Tuning an antibody Fv against the heme-degrading monooxygenase HmoA

The target, HmoA from Paenibacillaceae: MISEVASLYIIDGLASEFESQFRRASPLLSGSRGYISHELHKCIEERNKYLLMIKWRSVSDHLISFKQSTAYEEWRLMLAPFFDSAVEAEHYISIRLPSTNSDTSKVSEGPI

The starting antibody: VH: QVQLVQSGGGVVQPGRSLKLSCLASGYTLTYGWMNWVKQRPGRGLEWIGRINLYVGAAHYNQDFKDRFTISRDKSKNTLYLQMNSLRPEDTAVYYCARDIQFLGWDWGQGTLVTVSS VL: DIQMTQSPSTLSASVGDRVTITCKASENINTFLSWYQQKPGKAPKLLIYGASSLHTGVPSRFSGSGSGTDFTLTISSLQPDDFATYYCGQFKKRSITFGQGTKVEVK

The two are predicted to dock like this:
Amino acid sequence: MISEVASLYIIDGLASEFESQFRRASPLLSGSRGYISHELHKCIEERNKYLLMIKWRSVSDHLISFKQSTAYEEWRLMLAPFFDSAVEAEHYISIRLPSTNSDTSKVSEGPI
Amino acid sequence: QVQLVQSGGGVVQPGRSLKLSCLASGYTLTYGWMNWVKQRPGRGLEWIGRINLYVGAAHYNQDFKDRFTISRDKSKNTLYLQMNSLRPEDTAVYYCARDIQFLGWDWGQGTLVTVSS
Amino acid sequence: DIQMTQSPSTLSASVGDRVTITCKASENINTFLSWYQQKPGKAPKLLIYGASSLHTGVPSRFSGSGSGTDFTLTISSLQPDDFATYYCGQFKKRSITFGQGTKVEVK
């Protein structure tokens, strides 16, 4: 499982329109092979800055399958007009961390 | 397949105005950034400014902001550079360029402007 | 504005030579740098985007490297068609800037 993380810088005055367009574009992302989930976060400290986080099953599902798809072309056409600067994405492997307490009442696993 | 065809150059007297055109073919000027660049004879590339094709917002090099205006006409698939109060040092080749989604630029063929008495 | 400094300004070389051109940014531009080739009377032509990605149709003897502030364009074996002026350009910020250019000429 791979996390893709990108900072998005939006043209001043277009943040609300970008958010609306992003909602319309989300099915192109969520309908893609290997997609798991995504989140869009608005930065509190910096106006017009967003963090996009996407989880994929593998790097090949992102770099090969999605980036070569017509869905990706449409996704870029819908969203790139709002960007004030170039977008650079980074890819992360999740490091499992022990829970300090149970987030579920159904804890059944032993020590990890 | 994408071409930027420039026109509108020529010889003009100091103090006059000139409007340069950049026609896109094989590509509709709906989204992204378009740029203008100045290159004086024997000199390097100087960025004039850019315009966002979707919203029409423009950014300028401060050296040009007072005299030069970038616009577009979506119905004509054309980018414009309006140059006012022309000076002899504005003698240059002017390029329009399409930003390939922040992956580099495709350039038009250039238009020569000569400002001379 | 981000200043882009190229070196050398002029380079004399022979066909077959390995040619290296450097470009330095005044602040971190990550990989948002492109290399262009320009021949006299012609528009600039994109060679490399994203610091290291070869544009379609560009010969494999061209390569780009670097990130942050220091970038390099390399021609592994200079060909007659490669005598030209080369520019780097940054596009990280709203204000776009170019290096002053490097002329590669016949030795």

The site centers on a target loop, Phe83 to Val87, with strand residue Glu88, a helical stretch from Arg76 to Phe82, and nearby Ile11, Leu14 and Glu17. Antibody residues are labelled HC (heavy chain) or LC (light chain) and numbered sequentially along each chain; unlabelled residues are the target's. All structures and binding outcomes here come from computation, not measurement. Each variant is built on, and compared with, the best design so far, called the template.

1. With threonine in place of both HC Tyr31 and HC Leu53, the predicted interface improves, and this variant becomes the template. HC Thr31 rests against Pro81 as the tyrosine did, so a large ring seems unnecessary there. Neither residue at HC 53 steadily touches the target, and the contacts leave the gain unexplained.

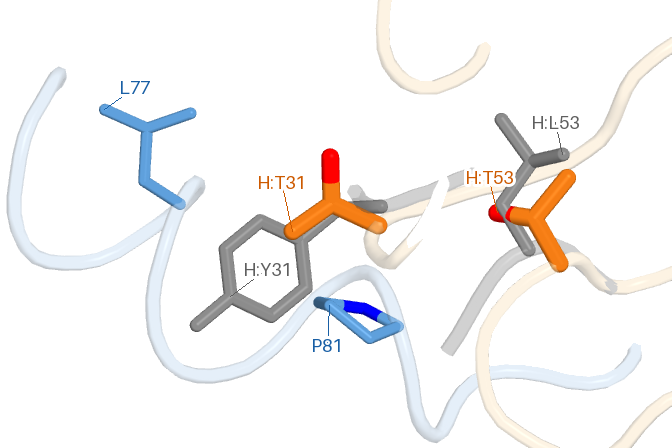
Threonines replace HC Tyr31 and HC Leu53, shown with Leu77 and Pro81 (old side chains gray, new orange, target blue). Only one of the repeated predictions is pictured each time, with dashes for its possible hydrogen bonds; the description keeps to bonds found in a majority of the models.

2. The variant with aspartate in place of HC Asn52, phenylalanine in place of HC Val55 and glycine in place of HC Phe102 is predicted to bind far worse. No reliable pose emerges. In the template, HC Asn52 meets Ile11 and hydrogen-bonds to the Pro81 backbone, HC Val55 touches Leu14, and HC Phe102 lies against Phe83, Ser85 and Ala86. Added charge, added bulk or the missing ring could each be responsible.

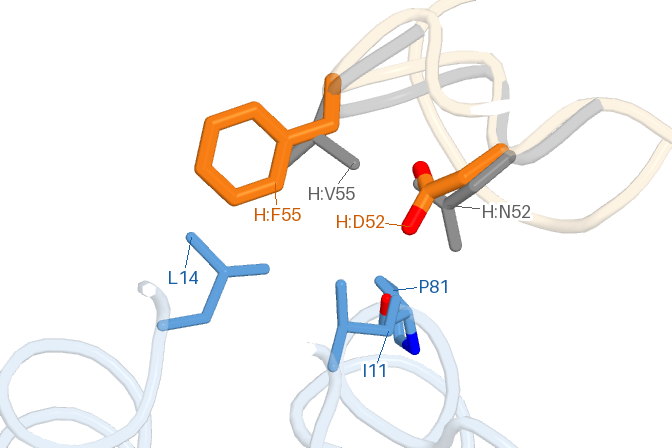
HC Phe55 and HC Asp52, laid onto the template's pose, with Ile11, Leu14 and Pro81.

3. With alanine in place of HC Gly32 and tryptophan in place of LC Phe91, modelled binding is weaker. HC 32 loses its faint touch on Pro81. The tryptophan packs against Ala86, which the phenylalanine only grazed, but LC Phe32 loses Val87. The larger ring may crowd its neighbor, though the alanine could also be at fault.

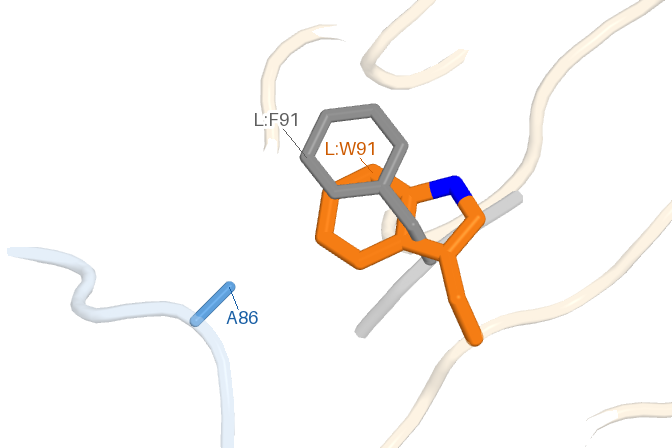
Tryptophan in place of LC Phe91, with Ala86.

4. Consider phenylalanine in place of HC Trp33 and leucine in place of LC Phe32, which are expected to worsen binding greatly. The antibody finds no dependable placement. HC Trp33 normally contacts Ile11 and hydrogen-bonds to the Phe83 backbone, a bond that a phenylalanine side chain cannot make. Leucine, meanwhile, lacks the flat face that LC Phe32 spreads across Ala86, Val87 and Glu88.

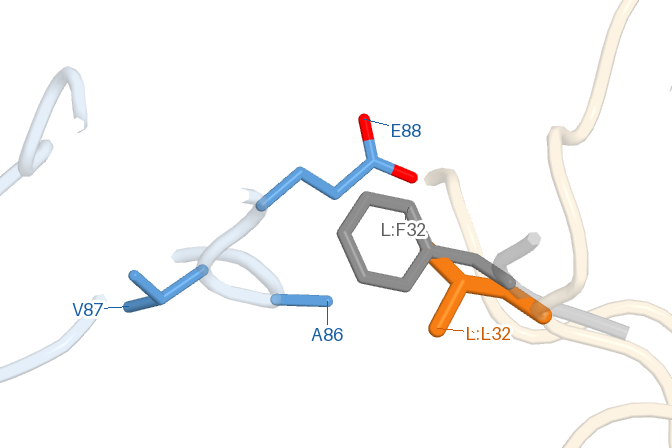
Leucine in place of LC Phe32, with Ala86, Val87 and Glu88.

5. Alanine in place of HC Val55, valine in place of LC Ile29 and glutamine in place of LC His55 leave predicted affinity about the same, so the template stays. HC Ala55 still reaches Leu14, suggesting that a methyl group suffices. The two LC positions have no lasting target contact before or after.

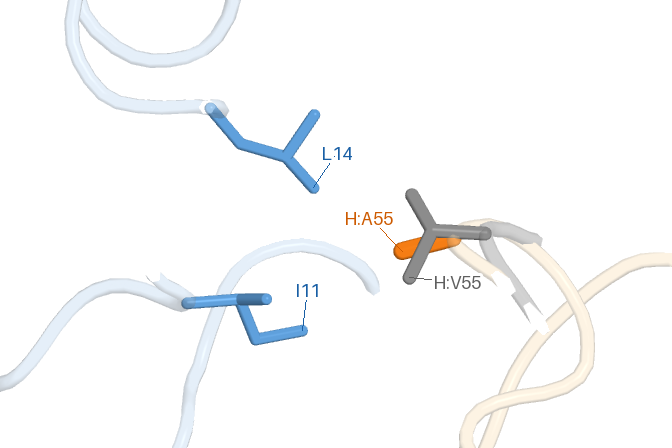
Alanine in place of HC Val55, with Ile11 and Leu14.

6. Tyrosine in place of HC Thr31, with asparagine in place of HC Phe102, sharply reduces predicted affinity. The binding mode becomes uncertain. The starting antibody accommodated this tyrosine against Pro81, so suspicion falls on the asparagine, a small polar substitute for the ring covering Phe83, Ser85 and Ala86.

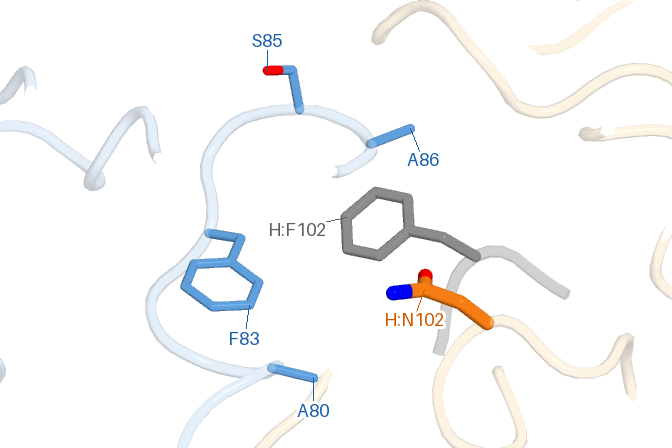
Asparagine in place of HC Phe102, with Ala80, Phe83, Ser85 and Ala86.

7. With aspartate in place of HC Trp33, the computed interface is far poorer. This single mutation is enough to leave no credible pose. Aspartate probably cannot replace either the indole's hydrophobic contact with Ile11 or its hydrogen bond to the Phe83 backbone, and it brings negative charge near Asp84.

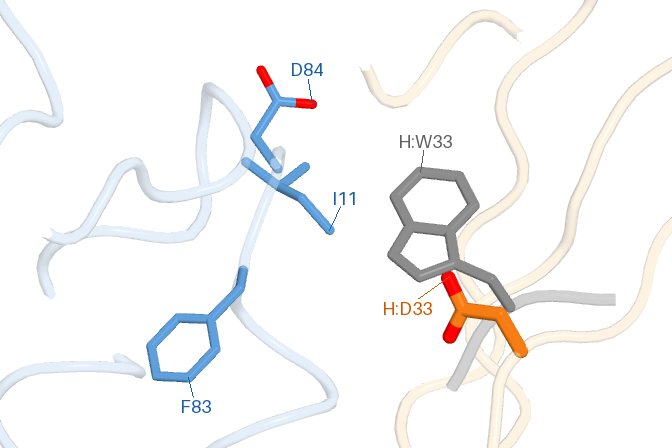
Aspartate in place of HC Trp33, with Ile11, Phe83 and Asp84.

8. The variant with phenylalanine in place of HC Trp33, leucine in place of HC Tyr54 and tryptophan in place of HC Phe102 binds much worse in prediction. Its position on the target is unresolved. The side chains that hydrogen-bond to Phe83 and Glu17 are both replaced, and a bulkier ring must fit beside Ser85 and Ala86. Simply keeping these positions hydrophobic appears insufficient.

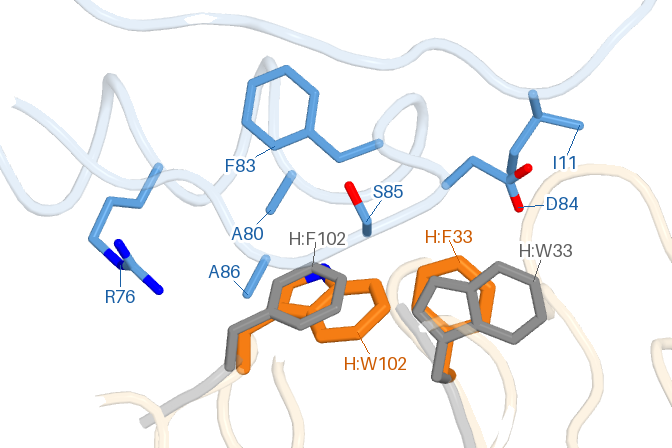
HC Trp102 and HC Phe33, with target residues including Ile11, Phe83, Ser85 and Ala86.

9. With valine in place of HC Leu103 and tyrosine in place of LC Phe32, modelled binding is far weaker. No trustworthy complex forms. HC Leu103 only brushes Arg76, whereas LC Phe32 lies along Ala86 to Glu88, where an extra hydroxyl might not fit. The leucine could instead matter by supporting its own loop.

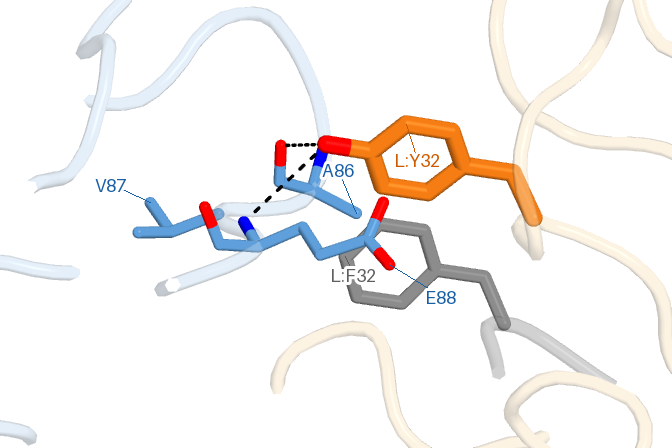
Tyrosine in place of LC Phe32, with Ala86, Val87 and Glu88.

10. Take glutamine in place of HC Gly32 and leucine in place of LC Arg94, which are predicted to impair binding severely. The pose is left in doubt. Leucine cannot reproduce the arginine's salt bridge with Asp84, and glutamine needs room where glycine just skimmed Pro81. Either change could be costly.

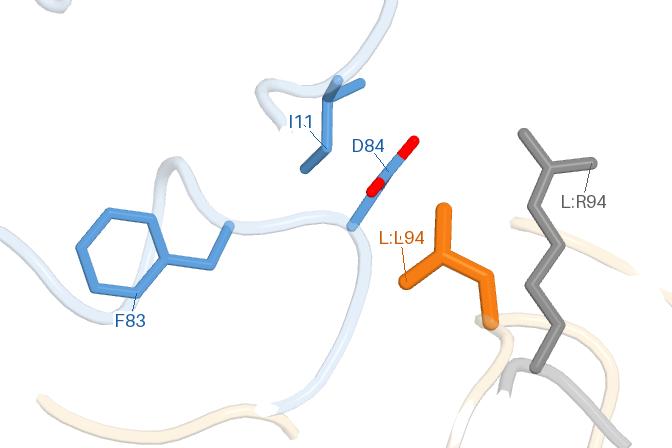
Leucine in place of LC Arg94, with Ile11, Phe83 and Asp84.

11. Valine in place of HC Tyr54, isoleucine in place of HC Phe102 and leucine in place of LC Asn30 badly compromise predicted affinity. The Fv has no convincing placement. Aliphatic side chains cannot supply the hydrogen bonds from HC Tyr54 to Glu17 or LC Asn30 to Glu88, and isoleucine may cover the target loop less well than a ring.

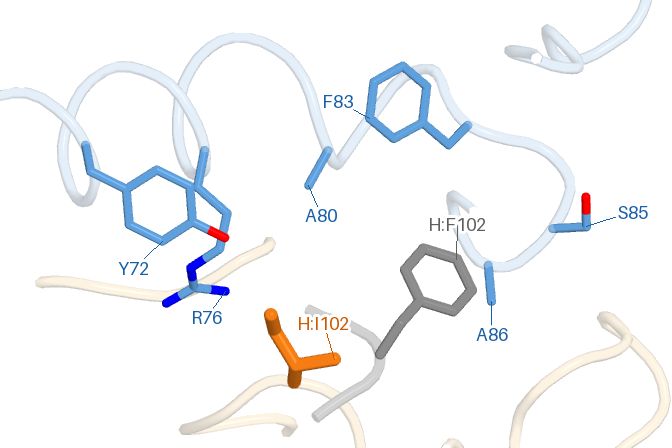
Isoleucine in place of HC Phe102, with target residues including Phe83, Ser85 and Ala86.

12. Tyrosine in place of LC Phe91 enhances predicted affinity, and the variant becomes the template. A marginal touch on Ala86 becomes real packing, although HC Asn52 loses Ile11 and LC Lys92 loses a salt bridge with Glu88. Tryptophan also reached Ala86 in variant 3, so that contact alone guarantees nothing; tyrosine may offer reach without excess bulk.

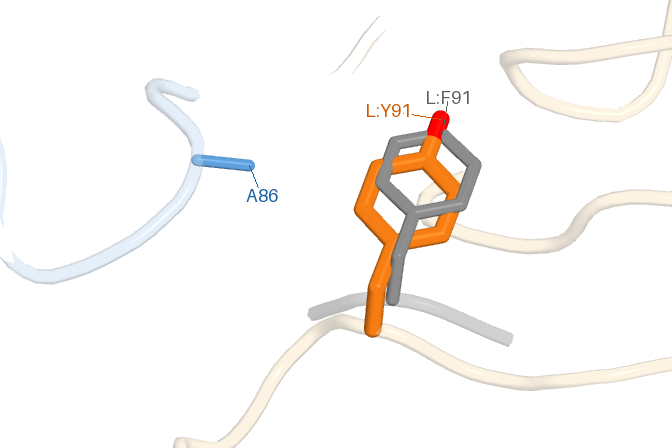
Tyrosine in place of LC Phe91, with Ala86.

13. With serine in place of HC Phe102, threonine in place of LC Asn30 and valine in place of LC Tyr91, the modelled interface is much worse. The antibody shifts on the target. LC Thr30 keeps the hydrogen bond to Glu88, but HC Ser102 merely skims Arg76 and LC Val91 hardly reaches Ala86. HC Trp33 loses Ile11, HC Tyr54 loses Leu14, and the salt bridge from HC Arg50 to Asp84 breaks. The two rings may help seat the whole Fv.

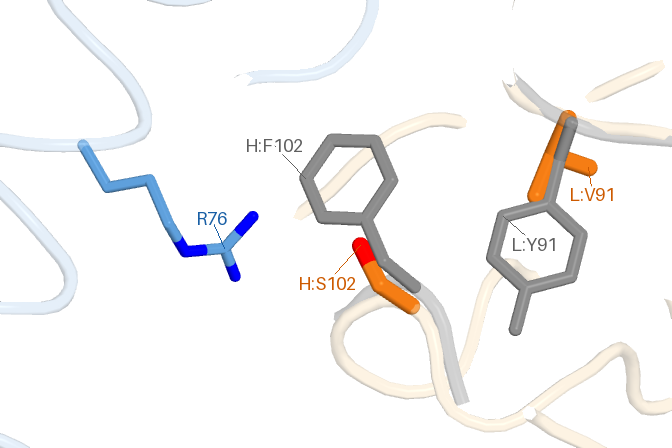
HC Ser102 and LC Val91 with Arg76, the template laid onto the variant's pose.

14. The variant with tryptophan in place of HC Arg50 and histidine in place of both LC Asn30 and LC Phe32 is expected to bind far worse. No clear pose is found. Tryptophan removes the charge with which HC Arg50 pairs with Asp84, while the histidines alter a hydrogen-bond partner of Glu88 and the nonpolar ring over Ala86 and Val87. Their effects cannot be separated.

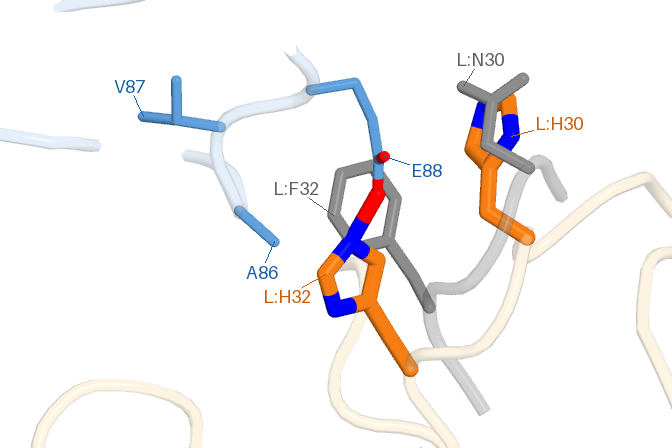
Histidines in place of LC Phe32 and LC Asn30, with Ala86, Val87 and Glu88.

15. With valine in place of LC Ile29 and glycine in place of LC Tyr91, predicted binding is weaker. Glycine scarcely meets Ala86, HC Leu103 loses Arg76, and LC Asn30 loses its hydrogen bond to Glu88. The valine makes no steady contact and appeared in the neutral variant 5, so the missing ring is the likelier cause.

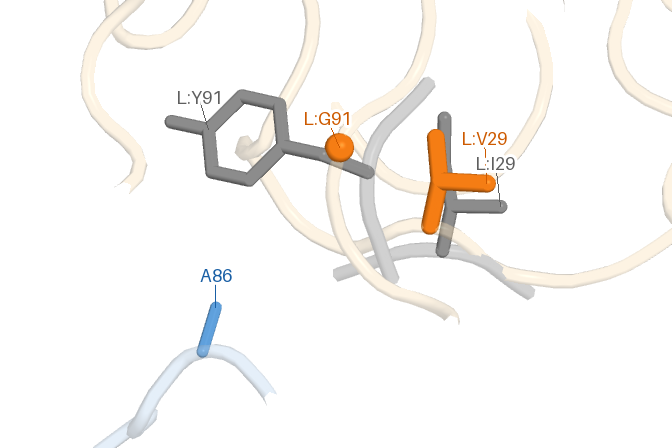
LC Gly91 and LC Val29, with Ala86.

16. Consider phenylalanine in place of HC Leu29, alanine in place of HC Val55 and threonine in place of HC Ala58, which improve predicted binding greatly and are kept. HC 55 trades Leu14 for Ile11. HC Trp33 gains contact with Asp84, and HC Asn52 regains Ile11 and its bond to the Pro81 backbone. HC Thr31 leaves Pro81, and HC Arg50 loses its salt bridge with Asp84. HC 29 and HC 58 have no steady target contact but may reshape the binding loops; no one mutation can be credited.

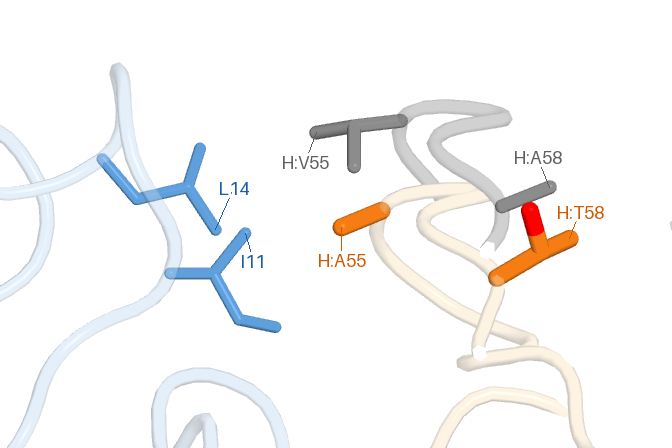
HC Ala55 and HC Thr58, with Ile11 and Leu14.

Variant 16 is the best overall, with a confidently modelled interface and far better predicted binding than the start. It carries HC Phe29, HC Thr31, HC Thr53, HC Ala55, HC Thr58 and LC Tyr91.

Its sequence: VH: QVQLVQSGGGVVQPGRSLKLSCLASGYTFTTGWMNWVKQRPGRGLEWIGRINTYAGATHYNQDFKDRFTISRDKSKNTLYLQMNSLRPEDTAVYYCARDIQFLGWDWGQGTLVTVSS VL: DIQMTQSPSTLSASVGDRVTITCKASENINTFLSWYQQKPGKAPKLLIYGASSLHTGVPSRFSGSGSGTDFTLTISSLQPDDFATYYCGQYKKRSITFGQGTKVEVK

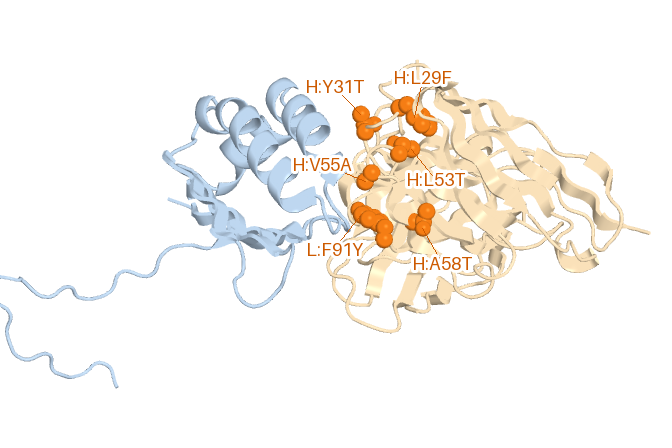
The final complex, target pale blue and antibody pale orange, with side chains that differ from the start as orange spheres.

The predictions favor aromatic rings around the target's loop: HC Trp33 against Ile11 and Asp84, bonding to the Phe83 backbone; HC Phe102 over Phe83, Ser85 and Ala86; LC Phe32 along Ala86 to Glu88; and LC Tyr91 on Ala86. They favor polar partners for Asp84, with LC Arg94 supplying a salt bridge and HC Arg50 and HC His59 hydrogen bonds. HC Asn52 bonds to the Pro81 backbone, and HC Tyr54 bonds to Glu17 while covering Leu14, Pro81 and Phe82. Small side chains suffice at HC 31 and HC 55.

The predictions argue against aspartate at HC 33, shrinking the rings at the loop, enlarging HC Gly32 and removing the partners of the target's acidic residues. Only the first of these was tested alone, so the others are less certain.